A tryptophan, with a phenylalanine and a cysteine close behind it in the sequence, marks one end of the binding site on this HTH hxlR-type domain-containing protein from Bacteroidota. The site also takes in the long first helix and a helix near the C-terminus. The binder is an 83-residue minibinder with three helices.

Target sequence: MATRKSDTVSKQTILALRDAIELLSGKWKFCILNHLRTNGVMRFKDLQEHAKGISPKVLSKELQELEDNLLITRTVNSTKPITVSYSLTEHALESYPVLESLIEFGQKHRDKIKDK

Starting binder sequence: SEDEEFAELMAMVDKLFAEVDGGEFSVSQLKKLLKILKMFSKLVEKQIKRFKNTDSDTTKMLKRMLRALKEMMRNVREEIKNN

Here is the predicted structure of the unmutated complex.
Amino acid sequence: MATRKSDTVSKQTILALRDAIELLSGKWKFCILNHLRTNGVMRFKDLQEHAKGISPKVLSKELQELEDNLLITRTVNSTKPITVSYSLTEHALESYPVLESLIEFGQKHRDKIKDK
Amino acid sequence: SEDEEFAELMAMVDKLFAEVDGGEFSVSQLKKLLKILKMFSKLVEKQIKRFKNTDSDTTKMLKRMLRALKEMMRNVREEIKNN
Repeated sequence: MATRKSDTVSKQTILALRDAIELLSGKWKFCILNHLRTNGVMRFKDLQEHAKGISPKVLSKELQELEDNLLITRTVNSTKPITVSYSLTEHALESYPVLESLIEFGQKHRDKIKDK
Repeated sequence: SEDEEFAELMAMVDKLFAEVDGGEFSVSQLKKLLKILKMFSKLVEKQIKRFKNTDSDTTKMLKRMLRALKEMMRNVREEIKNN
């Protein structure tokens, strides 16, 4: 008998897991993405302040990789002086609901078992 | 290295994804999934340790992720036991 896919492991579970692993790859990528999700548009200096301990060289490399993977957008603003800001792409926002589904699955099942 | 650990884990996930045809998981496939979940949980724990004293927002989300992974491991163990 086929089981309900939202409540049991399935091929979709493996895809959600794959997306979660990708979001957590490296030392800083998840931290950067999480701060962008929480704070919206951020400048390089803001990201460096939130990702405490990251060097500018490492932050620049991580941002380049995230941009190359279509997870963030780099925007050159017409301010005086010119500033550069970063935000999540639509792709990254779509991937985040998959991550939240994985977290909610774990919590929902635990609540059922824990409920005495 | 941590990068090598993530790459190895991703390769294991991709291999398992290719093995599953959309039906129910075999016991062998469930055991592979359990190993993946254990490895990922350890990497998430390393990330929590990295940020716990400097970034409470990131740590909070990572702890939620770890809790979900441990629950998934419990569910997978149950499925192995029932087959």

All structures and outcomes are computed rather than measured, with the effect of each change inferred from the modelled interface. Each design is made from, and compared with, the best sequence so far, called the template.

## Design 1: D55E, M65Q

Versus the template, the D55E, M65Q variant is predicted to be the weaker binder. E55 keeps the hydrogen bond to target H35 and also reaches C31. In the third helix, Q65 exchanges methionine's contact with target L24 for one with L102, placing a polar amide among leucines, a plausible cost. Binder F17 also loses its backbone hydrogen bond to target K11. Neither edit is kept.

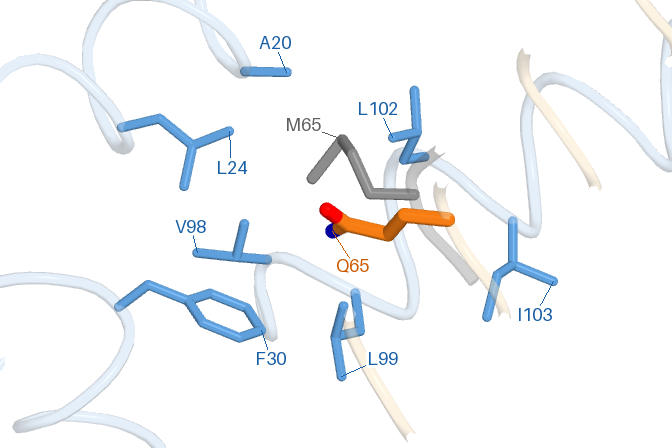
M65Q near target L24, L99 and L102, with the old side chain gray, the new one orange and target residues blue. Throughout, dashed lines are the polar contacts of just the one model drawn; a bond that most other predictions lack is treated as absent in the text.

## Design 2: F6W, G23D, M61F

With F6W, G23D and M61F, the binder is predicted to perform better than the template. W6, in the first helix, adds target G26 to its contacts with I21, L24 and S25. In the following loop, where glycine had no stable partner, D23 forms a salt bridge with target K5 and a backbone hydrogen bond with S6. F61, in the third helix, extends from target F30 to L99 and I103. Both the broader aromatic surfaces and the loop contacts may help, and this design becomes the template.

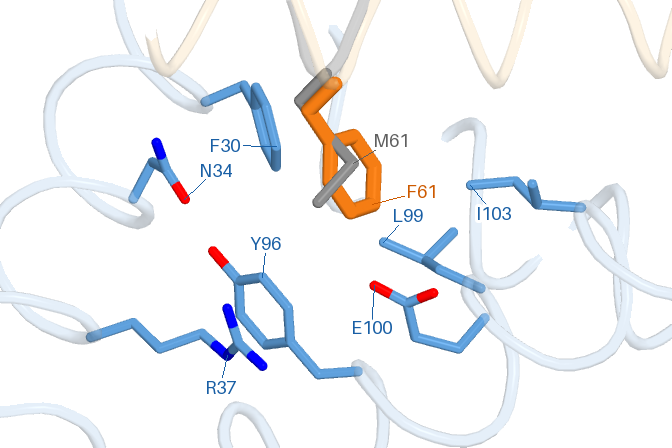
M61F with target F30, L99 and I103.

## Design 3: V13I, R50F, L62Y

The predicted consequence of V13I, R50F and L62Y is strengthened binding. I13, in the first helix, adds target I14 to its contacts with R18 and I21. In the second helix, F50 removes a positive charge from beside target K27 and lies against both K27 and W28. Y62 meets target L24 and F30, as leucine did. Fuller packing and relief of repulsion are both reasonable explanations, and all three edits carry forward.

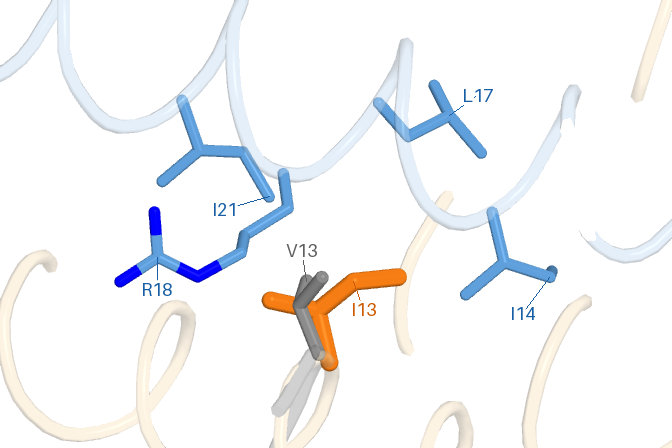
V13I with target I14, R18 and I21.

## Design 4: G22R, E24L, R74I

Following G22R, E24L and R74I, the complex is expected to be about as stable as before. Loop position 22 only grazes target K11 with either residue. L24 gives up a hydrogen bond to target T3 but rests against R4 and K5, while position 74 has no lasting contact before or after. These positions appear tolerant, and the template stands.

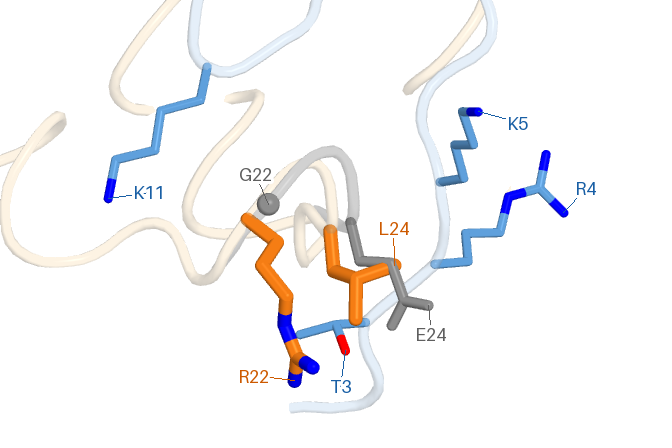
E24L and G22R beside target T3, R4, K5 and K11.

## Design 5: L9I, F61W

The L9I, F61W variant is predicted to bind more strongly than the template. I9 meets target I21 just as leucine did. W61 retains target F30, L99 and I103 and adds Y96 and E100, suggesting that the larger indole covers this mostly hydrophobic patch more fully. Nearby, binder Y62 gains a hydrogen bond to the backbone of target L24, and binder M65 gains contact with L99. The contacts point toward W61, although it is not tested alone. Both edits enter the template.

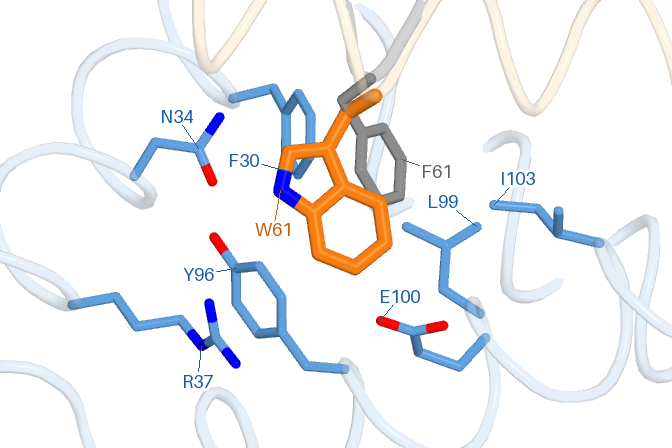
F61W among target F30, Y96, L99, E100 and I103.

## Design 6: R64D, A68N, N82Y

Carrying R64D, A68N and N82Y, the binder performs on par with the template in the prediction. D64 loses the salt bridge to target E100 but still touches I103. N68 trades contact with I103 for a hydrogen bond to the backbone of target G106, and position 82 remains at the fringe of target R4. The salt bridge seems dispensable, unless the new bond compensates. The edits are set aside.

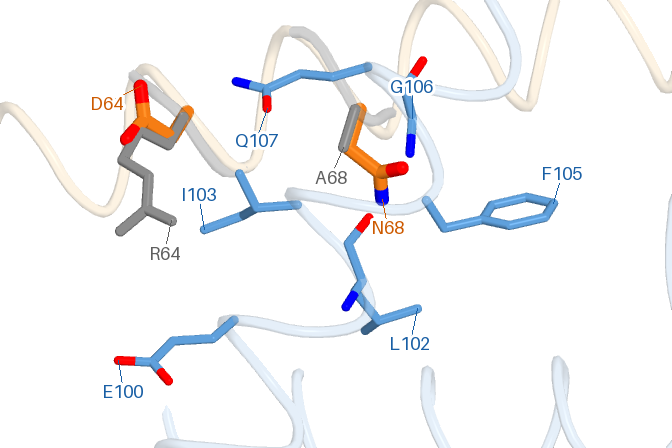
A68N and R64D near target E100, I103 and G106.

## Design 7: W61F, M65L

W61F and M65L together weaken predicted binding. F61 withdraws from target Y96 and E100. M65 had reached target L24, L99, L102 and I103, whereas L65 touches only I103, and binder Y62 loses its bond to the target backbone. Leucine is hydrophobic too, so methionine's length and flexibility may matter here, though the smaller ring at 61 could also explain the decline. The template is retained.

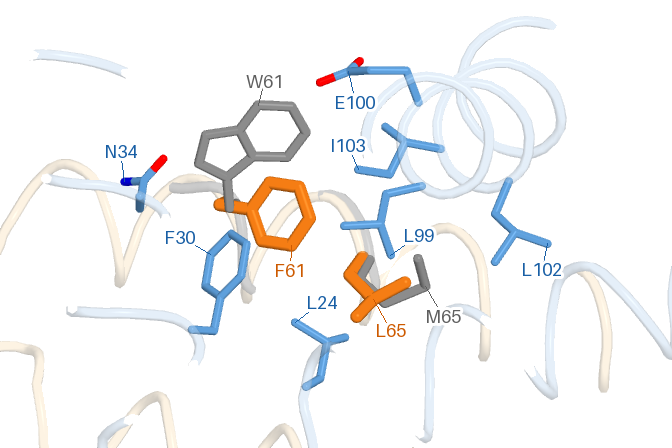
W61F and M65L with target L24, F30, L99, L102 and I103.

## Design 8: Q47S, D57S, N83E

After Q47S, D57S and N83E, the modelled complex is less stable. Q47, in the second helix, had hydrogen-bonded to the backbone of target G26 and K27 and to the K27 side chain; serine appears too short to reach them. S57 gains a hydrogen bond to target N34 and E83 a salt bridge with target R4, but these apparently do not compensate. Binder M65 also loses target I103. None of the edits is adopted.

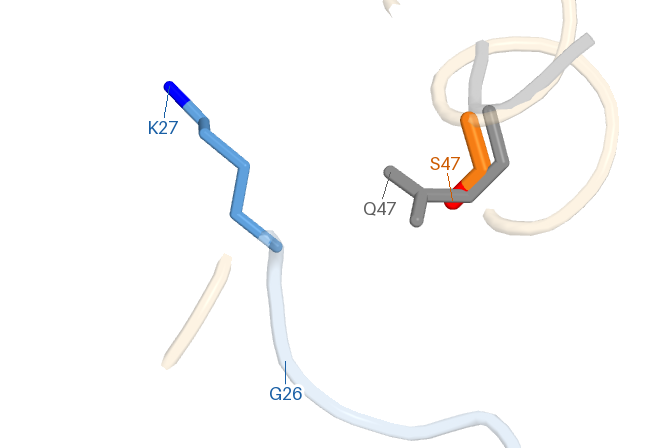
Q47S beside target G26 and K27.

## Design 9: E2F, E71D

Versus the template, the E2F, E71D variant is predicted to be an equally good binder. Near the N-terminus, F2 replaces a salt bridge to target K27 with packing against G26 and K27. In the third helix, D71 leaves target G106 and pairs with R110. Each position swaps one kind of interaction for another, perhaps evenly, and the template is unchanged.

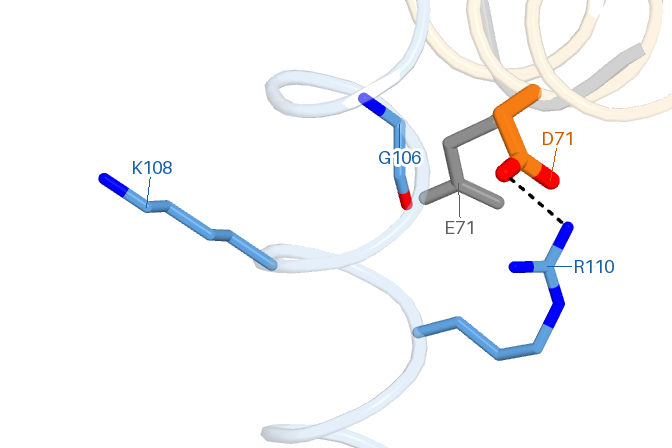
E71D near target G106 and R110.

## Design 10: D14A, F51V

The D14A, F51V variant is expected to perform about as well as the template. A14 abandons the salt bridge with target R18, and V51 no longer reaches target W28 or C31. Gains elsewhere, including binder T58 against target F30 and binder M72 against target F105, may offset this, but neither original side chain looks essential. The edits are not carried forward.

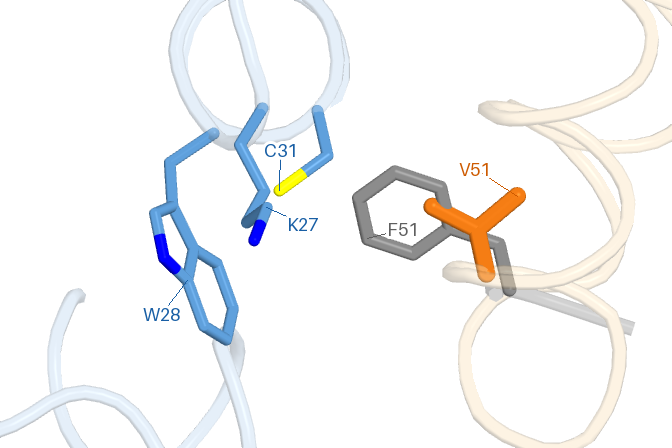
F51V next to target W28 and C31.

## Design 11: V20D, Q47E, W61V

The predicted consequence of V20D, Q47E and W61V is greatly weakened binding. D20 loses valine's backbone hydrogen bond to target K11, and binder residues 17, 22 and 23 lose their backbone bonds too. E47 still touches target K27 but makes no hydrogen bonds; unlike an amide, a carboxylate cannot donate one to a backbone carbonyl. V61 retains only target F30. With three regions disrupted, no single edit can be blamed, and all are discarded.

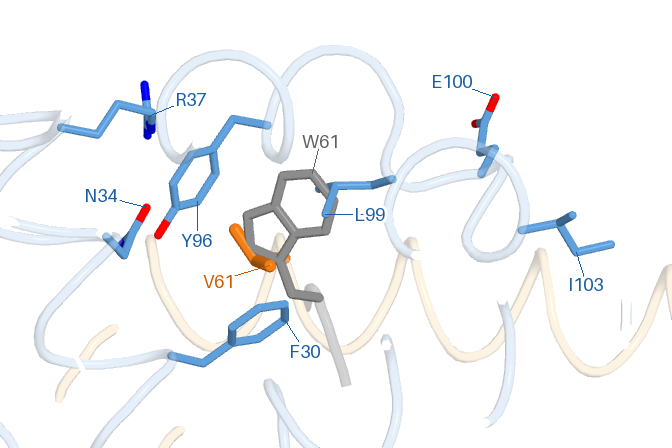
W61V with target F30, Y96, L99, E100 and I103.

## Design 12: W6R, L16R, D23H

Following W6R, L16R and D23H, the complex is predicted to be far less stable. The binder cannot be placed reliably, so its new contacts are unknown. In the template, W6 covers target I21 through G26, L16 only brushes target I14, and D23 lies along target K5, S6 and S10. Replacing hydrophobic side chains with arginine might disturb the interface or the binder's own fold. The template stays.

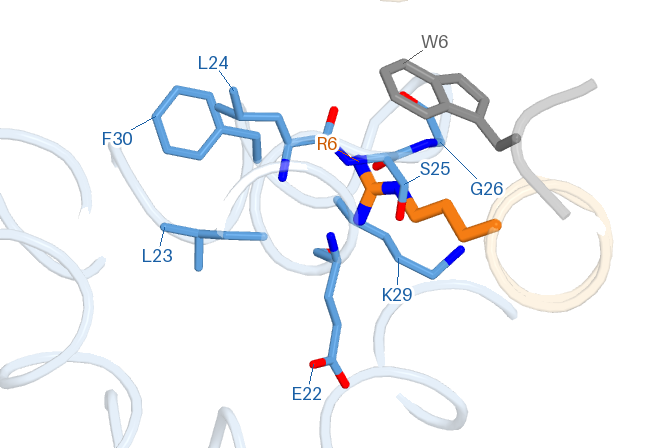
W6R, with the variant laid onto the earlier design's pose, near target L24, S25 and G26.

## Design 13: D3E, F17N

The D3E, F17N variant probably matches the template in predicted affinity. Position 3 goes from marginal contact to none that persists. N17, late in the first helix, loses packing against target K11 and L15, but keeps I14 and the backbone bond to K11, and adds a side-chain hydrogen bond to that lysine. The aromatic ring thus seems replaceable. Neither edit is retained.

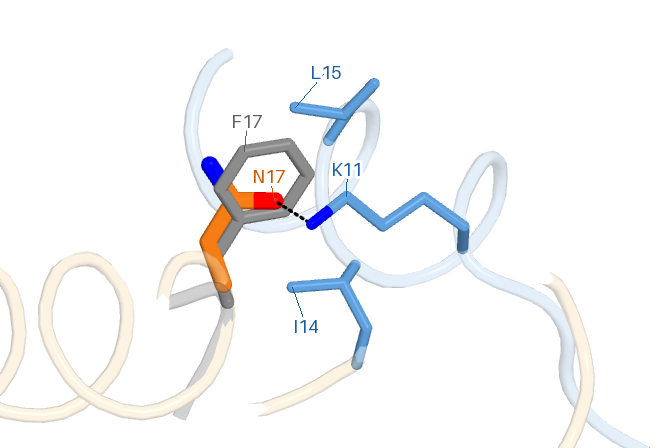
F17N with target K11, I14 and L15.

## Design 14: E2P, D55L

With E2P and D55L, predicted performance is level with the template. P2 loses the salt bridge to target K27, and L55, in the loop before the third helix, loses the hydrogen bond to target H35. Neither finds a new partner, which suggests that these outlying polar contacts contribute little. The template remains as it is.

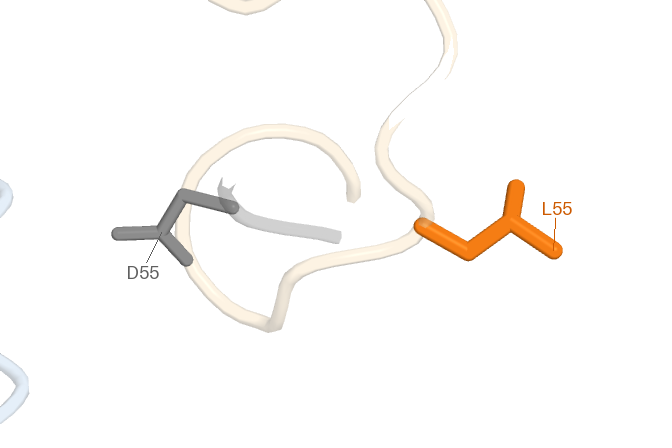
D55L, with the old binder laid onto the new pose and no target residue close enough to be drawn.

## Design 15: D57V, A68I, N82E

D57V, A68I and N82E result in weaker predicted binding. V57 settles against target N34, and I68 adds target G106 to alanine's contact with I103. However, E82 sits near the like charge of target D7, and the unedited binder Q47 loses its hydrogen bonds to target G26 and K27. Repulsion, or a shift caused by bulkier side chains in the third helix, could be responsible. The edits are dropped.

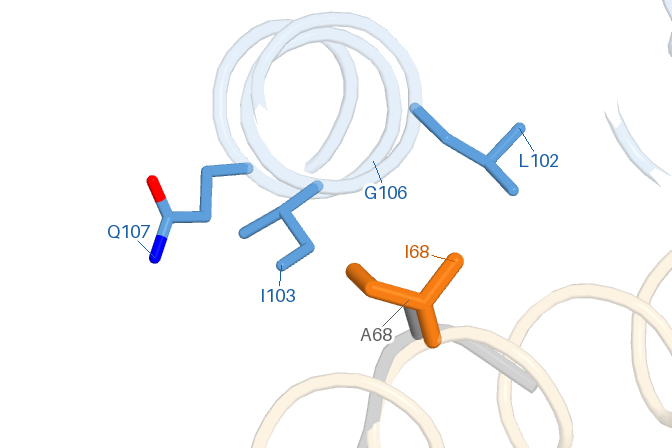
A68I beside target I103 and G106.

## Design 16: D14N, F17V, E79Q

After D14N, F17V and E79Q, the modelled complex is about equally stable. N14 holds target R18 by a hydrogen bond in place of a salt bridge. V17 preserves the backbone bond to target K11 and contacts I14, L15 and R18, again suggesting latitude in this side chain. Q79 loses hydrogen bonds to target S6 and T8 but still touches T8. The template is kept.

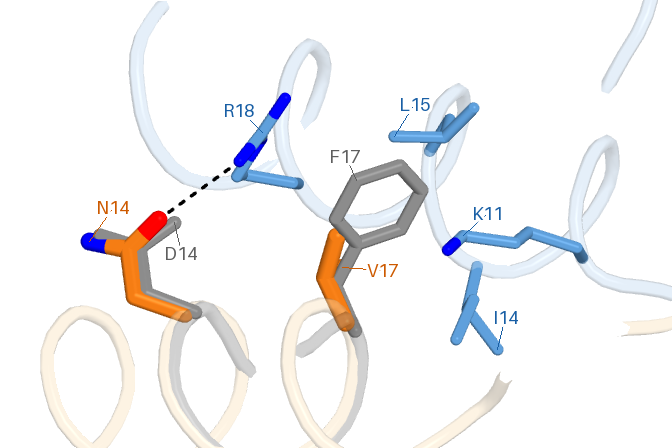
F17V and D14N with target K11, I14, L15 and R18.

## Design 17: D3N, I13Y, E79G

Versus the template, the D3N, I13Y, E79G variant is predicted to bind more weakly. N3 has no stable partner, where aspartate was already marginal. Y13 keeps target I14, L17, R18 and I21 and adds a hydrogen bond to the I14 backbone, yet binder residues 17, 22 and 23 lose their backbone bonds to the target. G79 gives up target S6 and T8. The bulky tyrosine may displace the neighbouring loop, or glycine may loosen the third helix. The edits are not kept.

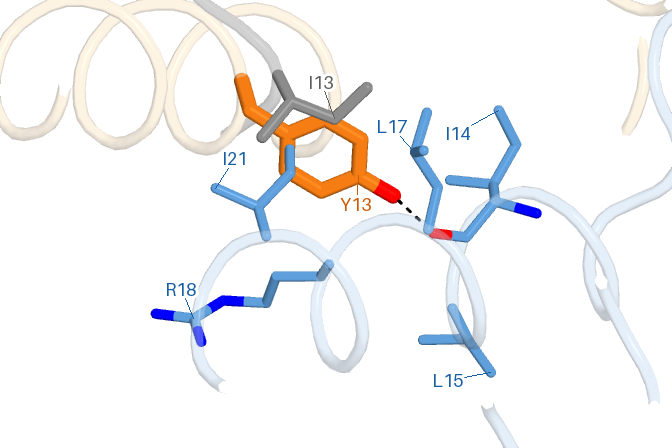
I13Y among target I14, L17, R18 and I21.

## Design 18: W6A, L16W, R64E

With W6A, L16W and R64E, the binder is predicted to perform far worse than the template. A6 only grazes target I21, vacating L24, S25 and G26. W16 packs against target I14, but binder I13 loses I14 and I21, and binder F17 loses its bond to target K11. E64 forfeits the salt bridge with target E100 and most contact with I103. Since aspartate at 64 was tolerated in design 6, the edits in the first helix are the likelier cause. The template stands.

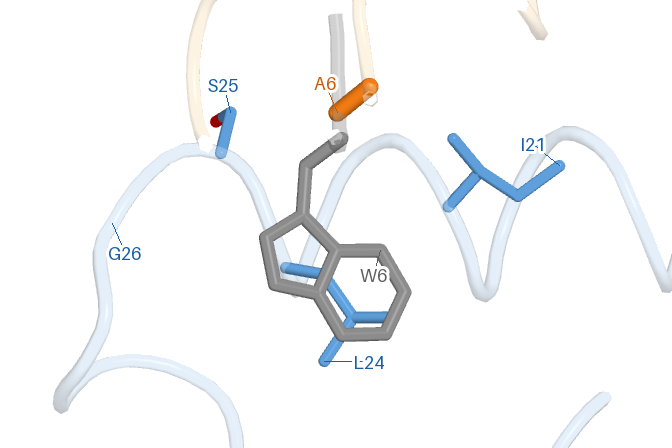
W6A with target I21, L24, S25 and G26.

## The resulting binder

Design 5 is the best overall, with a confidently modelled interface and far better predicted binding than the start. It carries F6W, L9I, V13I, G23D, R50F, M61W and L62Y.

Final binder sequence: SEDEEWAEIMAMIDKLFAEVDGDEFSVSQLKKLLKILKMFSKLVEKQIKFFKNTDSDTTKWYKRMLRALKEMMRNVREEIKNN

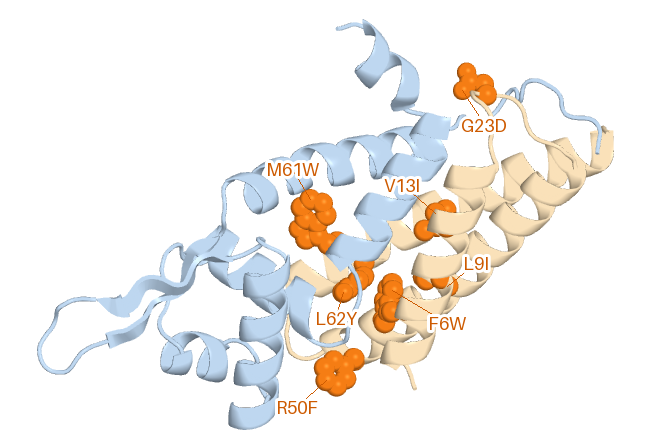
The whole final complex, with the target pale blue, the binder pale orange and side chains that differ from the start as orange spheres.

The predictions favor broad hydrophobic coverage of two target surfaces. Along the target's first helix, from I14 to L24, they favor a large aromatic at binder position 6 and medium aliphatic residues at 9 and 13, supported by the unedited M10 and F40. Over target F30, L99 and I103, they favor tryptophan at binder position 61 and methionine at 65. Binder F50 beside target K27 and W28, Y62 beside target L24, and D23 along the target's N-terminal segment also accompany improvement.

Among polar contacts, those to preserve involve a backbone: binder Q47 with the main chain of target G26 and K27, and the main chain of binder residue 17 with target K11. Every design that loses either is predicted to bind worse. The salt bridges of binder residues 2, 14 and 64 appear negotiable, as do the side chains at 17, 51 and 55.

Because edits come in groups, the cautions remain inferences. The predictions discourage shrinking the aromatics at binder positions 6 and 61, replacing Q47 or M65, adding bulk at 13 or 16, and introducing charge at 6, 16 or 20.